The starting design is a 120-residue nanobody that sits against a largely helical surface of a TetR/AcrR family transcriptional regulator from Pseudomonadota. Every structure here is a computed model, and every statement about binding is a prediction drawn from such models, not a measurement.

The target sequence: MPMDQTNQPRKRPRQARSAATVANILEAAARILETTGPAGFTTNAVARVAGVSIGSLYQYFPTKEVITRELIARSNNELLVEIRKIASEGPPRNRLERILEAAVALQLRRPALARLLDQLEKQLPIVPDRDTNEALIAIITNCIQGAGFSCDPNVESLDVIAIVKSIVDAAGERDETDQLQLSIRVKRAVFGYLREPVSVQNNDWGRKQCAPLSGCHGLMTADGGGNVVAVG

The starting nanobody: QVQLVETGGGLVQAGGSLRLSCAASGNTYGIFLMGWFRQAPGKQRELVAAILLAGNAYYADSVKGRFTISRDNTKGSVYLQMNSLKPEDTAVYYCAAWSWGSPGDFKDYWGRGTQVTVSS

Residues are numbered sequentially along each chain, without an antibody numbering scheme. The binder's CDR2 lies against target Y60, F61 and the helix around E70. CDR1 and CDR3 share the target helix bearing A19 to A23, and also reach target E78 and R74, respectively. In the binder's framework, F37 and L47 meet target Q15, while T74 meets target R84, T132 and A135. This design is the initial running best.

The first design makes the substitution D108->S in CDR3, where the aspartate has no consistent contact with the target. For binding, the change is predicted to be inconsequential. The serine only grazes target K11, so the position probably lies too far toward the rim to matter much. It is not carried forward.

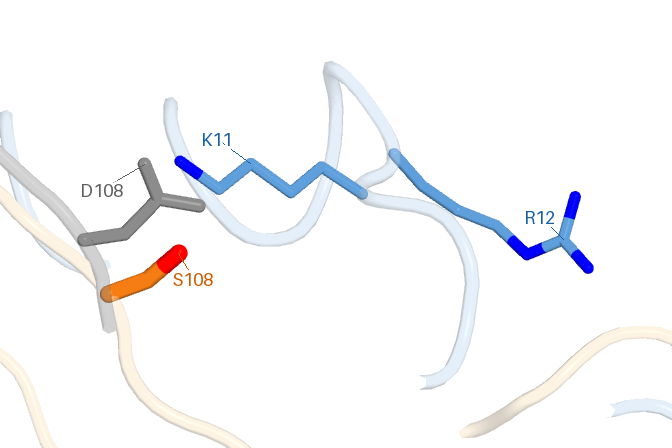
D108->S near target K11 and R12, with the old side chain in gray, the new one in orange and target residues in blue. The close-ups each come from a single predicted structure, whose polar contacts are dashed; some don't hold up in repeat predictions, and the text doesn't count them.

The next design combines F32->L, L53->E and G55->P. Binder F32 rests on target V22 and A23, and binder G55 brushes target E70. Binder L53 lies across target A73, R74 and N77, with its backbone hydrogen-bonded to E70. This variant is expected to bind far more weakly than the running best. It has no reliable modelled placement, so its contacts are unknown. A new carboxylate near target E70 and a proline constraining CDR2 are both plausible causes.

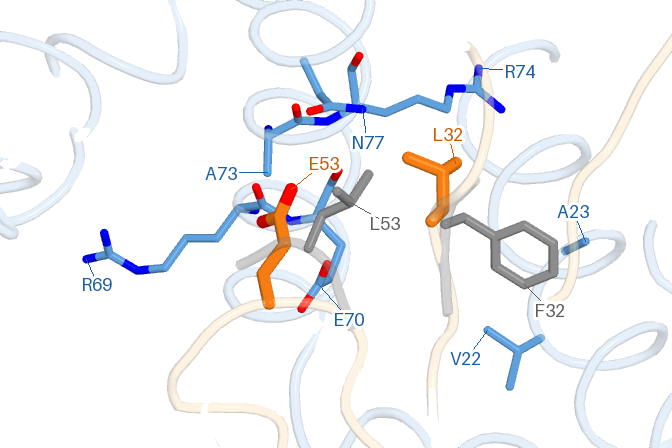
L53->E and F32->L, overlaid on the earlier pose, with target V22, A23, E70 and R74.

L52->F enlarges a CDR2 leucine that nestles among target V22, F61 and E70. The predicted outcome is a greatly destabilized complex, with no dependable binding geometry. Both side chains are hydrophobic, which suggests a problem of shape: a rigid ring may not fit where leucine does.

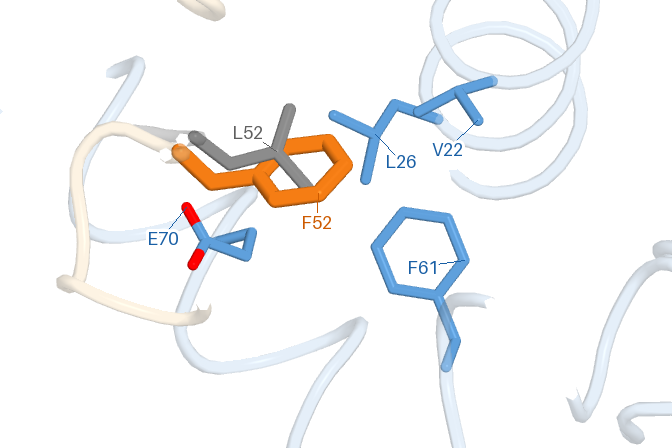
L52->F among target V22, L26, F61 and E70.

F32->E, W98->K and F106->E exchange three aromatic side chains for charged ones. Binder F32 covers target V22 and A23, while binder W98 and F106 touch target A19 and A20, respectively. The combination is computed to be very harmful to binding, and the nanobody's position becomes uncertain. Burying charges against alanine and valine would strip away their water without supplying a partner, a likely explanation for the group as a whole.

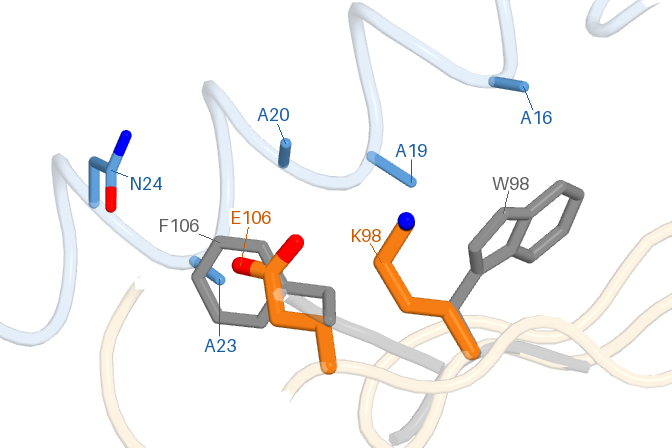
F106->E and W98->K, overlaid on the earlier pose, beside target A19, A20 and A23.

Another design carries L53->Y, A54->G and F106->P. Binder L53 spans target A73, R74 and N77, and binder F106 leans on target A20. Binder A54 sits against target R69 and E70, bonding to the latter through its backbone. The variant is predicted to show much weaker binding than the running best, and no convincing arrangement emerges. Glycine loosens a backbone, proline restricts one and tyrosine needs extra room, so any of them could disturb the fit.

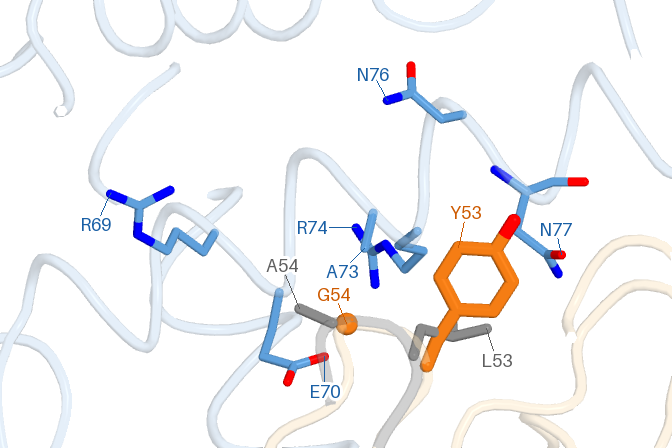
L53->Y and A54->G, overlaid on the earlier pose, with target R69, E70, A73 and R74.

A54->I alone puts a larger, branched side chain in place of the alanine against target R69 and E70. The substitution is predicted to destabilize the complex. Isoleucine still touches both residues, but the backbone hydrogen bond to E70 disappears and the nanobody shifts. Binder Y29 gives up target E78 and a hydrogen bond to R109 in exchange for L80 and R84, while binder F32 loses target A23. The added bulk seems to lever the binder out of position.

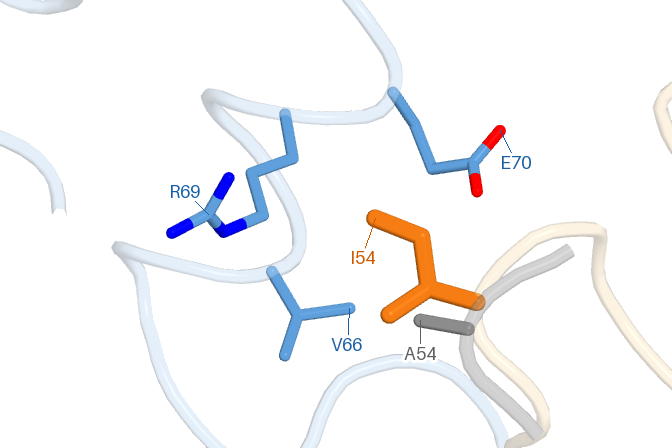
A54->I beside target V66, R69 and E70, with the old binder overlaid on the new pose.

Y29->R, I31->A and F106->D come next. Binder Y29 lies on target E78 and hydrogen-bonds to R109, binder I31 skims target N77, and binder F106 covers target A20. For binding, the set is predicted to be severely harmful, and the model offers no trustworthy contacts. Arginine may be repelled by target R109, and aspartate is a poor match for an alanine surface, but these effects are not separated.

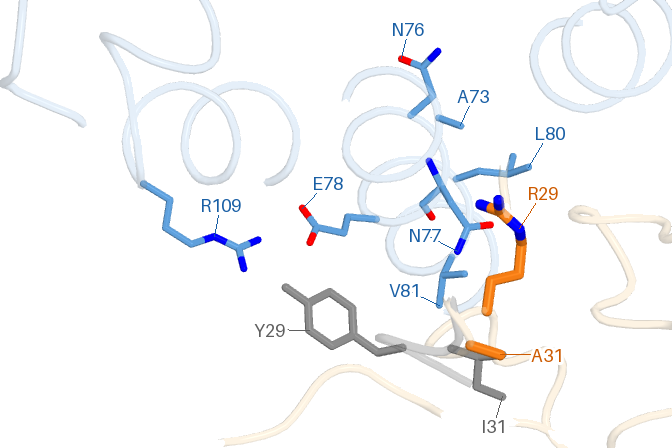
Y29->R and I31->A, overlaid on the earlier pose, near target N77, E78 and R109.

The following design joins F32->Y, A54->R and N56->H. Binder F32 faces target V22 and A23, binder A54 abuts target R69 and E70, and binder N56 hydrogen-bonds to the backbone of target Y60. The variant is expected to bind far more weakly than the running best, which is still the starting design. Its placement is unresolved. Arginine might crowd target R69, or the tyrosine hydroxyl might be buried without a partner.

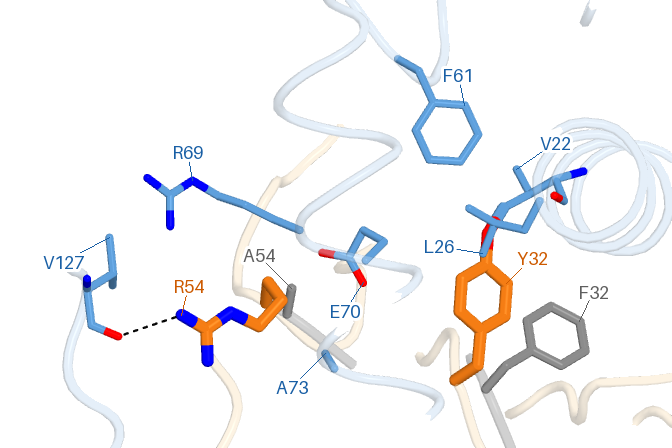
A54->R and F32->Y with target V22, L26, F61, R69 and E70.

A54->S, N56->H and W100->Y alter the alanine beside target E70, the asparagine bonded to target Y60, and a CDR3 tryptophan resting on target R74. Together they are predicted to stabilize the complex greatly, and this design becomes the running best. Binder S54 keeps the alanine's contacts and adds a hydrogen bond to target E70. Binder H56 trades the bond to target Y60 for packing against P62 and V66. Binder Y100 stays on target R74 and hydrogen-bonds to E78, while binder L52 loses touch with target V22.

Small or well-placed hydroxyl groups are good partners for carboxylates, which may explain the gain, although no single substitution can claim it. N56->H has now appeared in both a much poorer design and a much better one, showing how little a combined result reveals about each member.

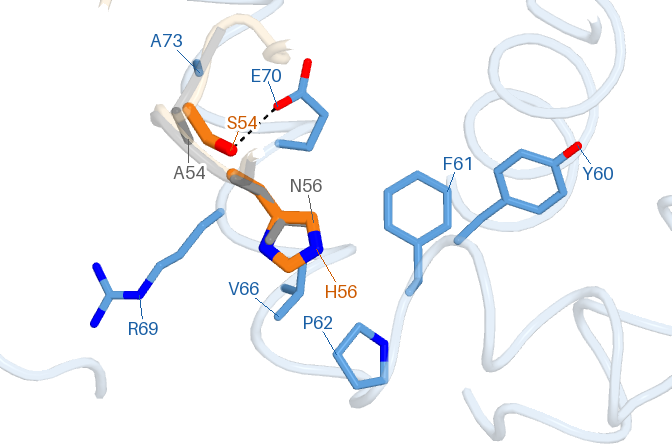
A54->S and N56->H with target Y60, P62, V66, R69 and E70.

On this new background, F106->V shrinks a CDR3 side chain that now touches target A20 and A23. The substitution is predicted to benefit binding, and it joins the running best. Valine settles against target A19 and A20. A compact hydrophobic group probably fits more closely to this alanine-rich face of the helix than a broad ring does.

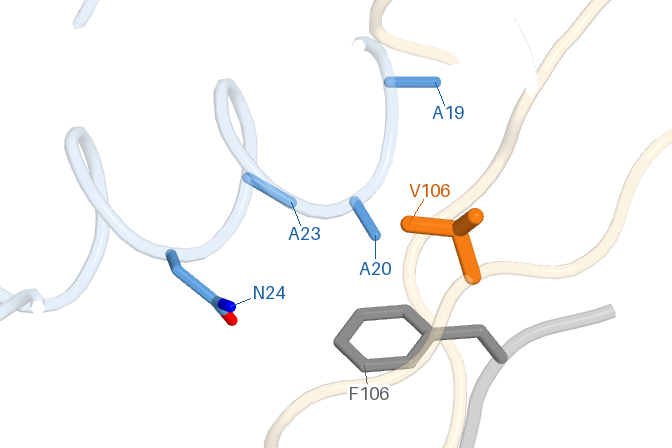
F106->V against target A19, A20, A23 and N24.

S54->L replaces the serine that touches target R69 and bonds to E70 through both backbone and side chain. The variant is expected to bind far more weakly than the running best, and it finds no well-defined position. Leucine removes the hydroxyl and adds bulk, consistent with the tight space suggested by isoleucine.

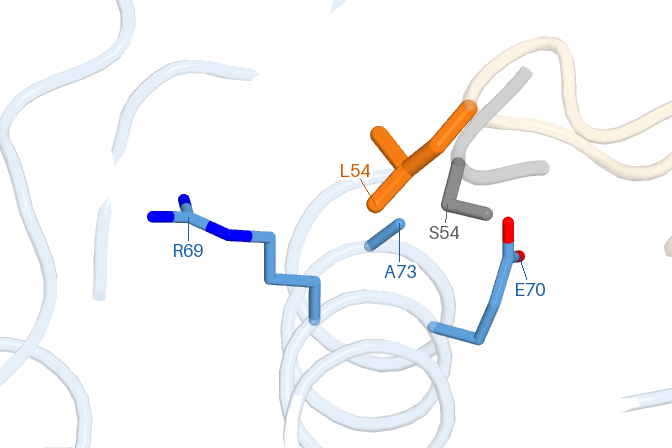
S54->L beside target R69, E70 and A73.

S54->V, Y100->W and G101->F are then made together. Binder S54 holds target E70, and binder G101 has no regular partner. Binder Y100 now lies on target A23 and R74, without its earlier bond to E78. The computed outcome is a strongly destabilized complex of uncertain geometry. Valine cannot supply serine's side-chain hydrogen bond and may crowd the site, though the two CDR3 changes could also contribute.

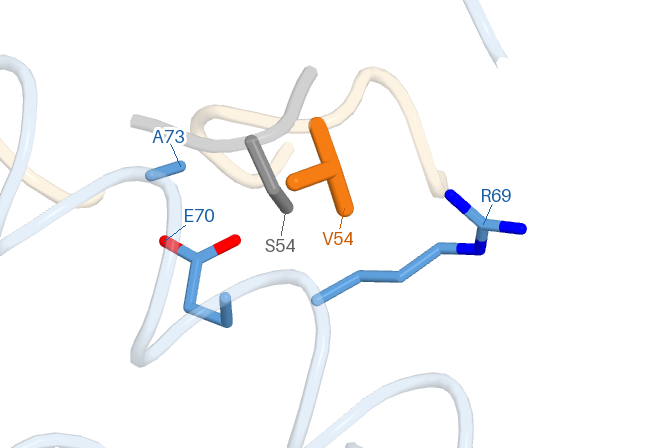
S54->V beside target R69, E70 and A73.

Another combination is F32->I, L53->Q and Y58->N. Binder F32 contacts target V22 and A23, and binder L53 contacts the target helix from E70 to N77. Binder Y58 both leans on target Y60 and hydrogen-bonds to its backbone. The changes are predicted to harm binding greatly, leaving no credible model of the contacts. Losing two rings and making a leucine polar probably weakens several packing sites at once.

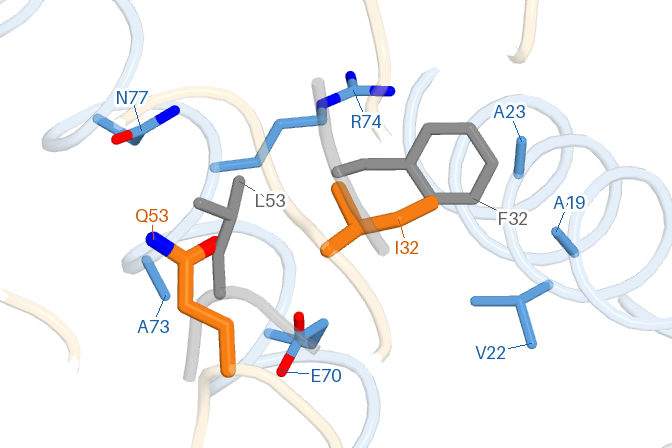
L53->Q and F32->I with target V22, A23, A73, R74 and N77.

L53->R changes only the leucine lying across target A73, R74 and N77. This variant is predicted to show much weaker binding than the running best, and its docking is undetermined. Here the effect belongs to position 53 alone. A long, positive side chain next to target R74 likely brings repulsion while sacrificing leucine's snug nonpolar fit.

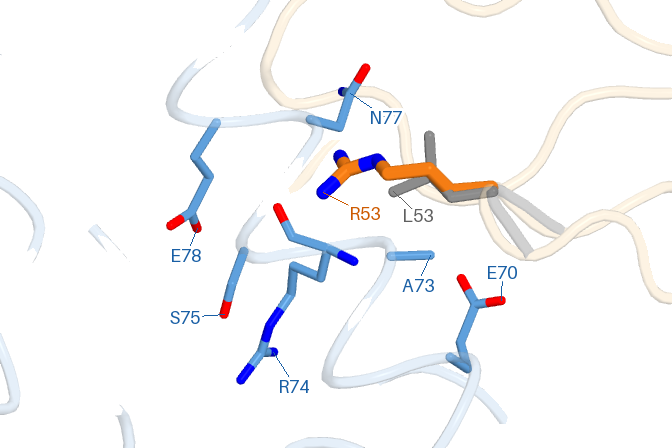
L53->R, overlaid on the earlier pose, with target E70, A73, R74 and N77.

The next design contains Y29->F, L53->Y and G104->K. Binder Y29 rests on target E78 and V81 and hydrogen-bonds to R109. Binder L53 occupies its site on target A73, R74 and N77, and binder G104 just reaches target N24. The set is predicted to destabilize the complex severely.

The nanobody shifts, bringing its F29 to target R84 and A135 and its W110 to target Q15. Binder Y53 keeps the backbone bond to target E70 and bonds to D129, but abandons the leucine's packing, while binder K104 finds no steady partner. The hydrogen bonds from binder Y58 and T74 to target Y60 and R84 are lost. The missing hydroxyl at 29 or the larger ring at 53 may drive the movement, and the new contacts apparently do not repay the losses.

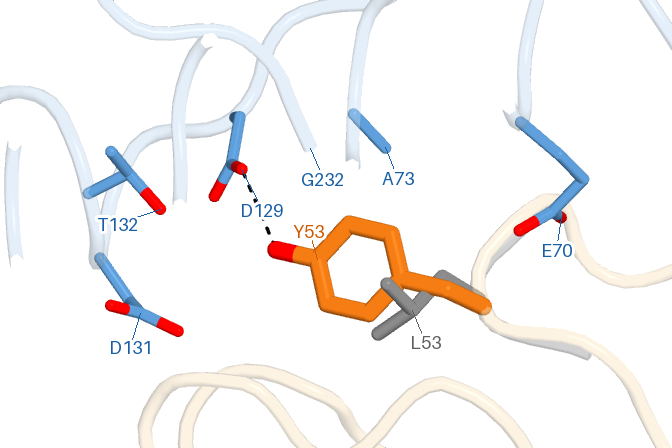
L53->Y near target E70, A73 and D129, with the old binder overlaid on the new pose.

S54->E introduces a carboxylate where serine touches target R69 and hydrogen-bonds to E70. For binding, this is computed to be highly harmful, and no placement can be trusted. Although glutamate could in principle pair with target R69, its size and its repulsion from E70 probably dominate.

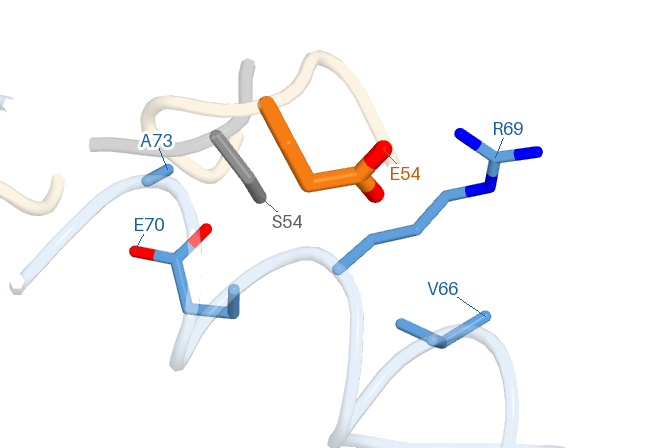
S54->E beside target V66, R69, E70 and A73.

T28->V exchanges a hydroxyl for a methyl group on a CDR1 residue that lightly touches target V81. The variant is expected to bind on par with the running best. Valine makes fuller contact with target V81, but this seems to add too little to matter, and threonine is retained.

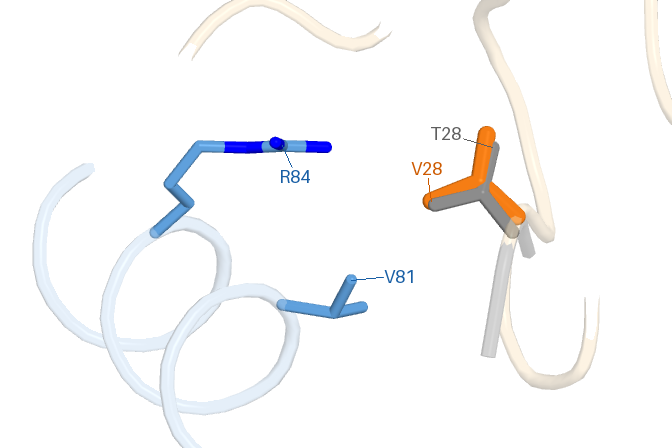
T28->V near target V81 and R84.

The best design overall carries A54->S, N56->H, W100->Y and F106->V. It is predicted to bind far better than the starting nanobody, with a confidently modelled interface.

Its sequence: QVQLVETGGGLVQAGGSLRLSCAASGNTYGIFLMGWFRQAPGKQRELVAAILLSGHAYYADSVKGRFTISRDNTKGSVYLQMNSLKPEDTAVYYCAAWSYGSPGDVKDYWGRGTQVTVSS

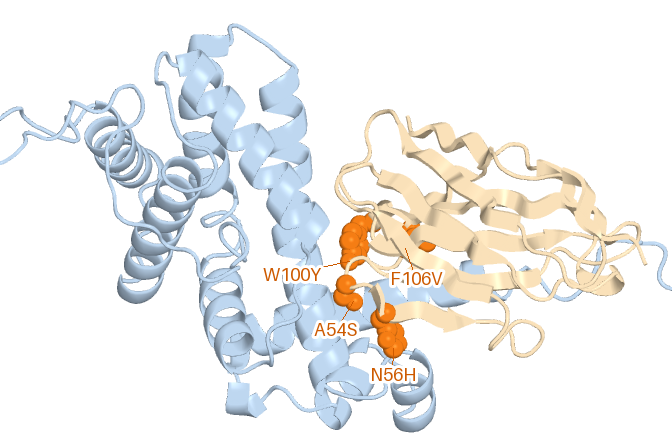
The whole final complex, with the target in pale blue, the binder in pale orange and the side chains that differ from the start as orange spheres.

For this target, the predictions favor a closely fitted CDR2 around target E70. Binder position 54 does best small, with serine able to add a hydrogen bond, whereas isoleucine, leucine and glutamate each reduce predicted binding. Leucine is preferred to phenylalanine at binder position 52 and to arginine at 53. Against target A19 and A20, a compact hydrophobic valine at binder position 106 is favored over phenylalanine.

The other preferences rest on modelled contacts and combined substitutions, so they are less certain. They support binder Y29 for its bond to target R109, binder H56 and Y58 along the target loop from Y60 to P62, binder Y100 on target R74, and aromatic binder F32 and W98 over the nonpolar target helix. The changes to avoid, by these predictions, are extra bulk or charge at binder positions 52 to 54, charged groups against the target's alanine-rich face, and new contacts that come at the cost of moving the whole nanobody.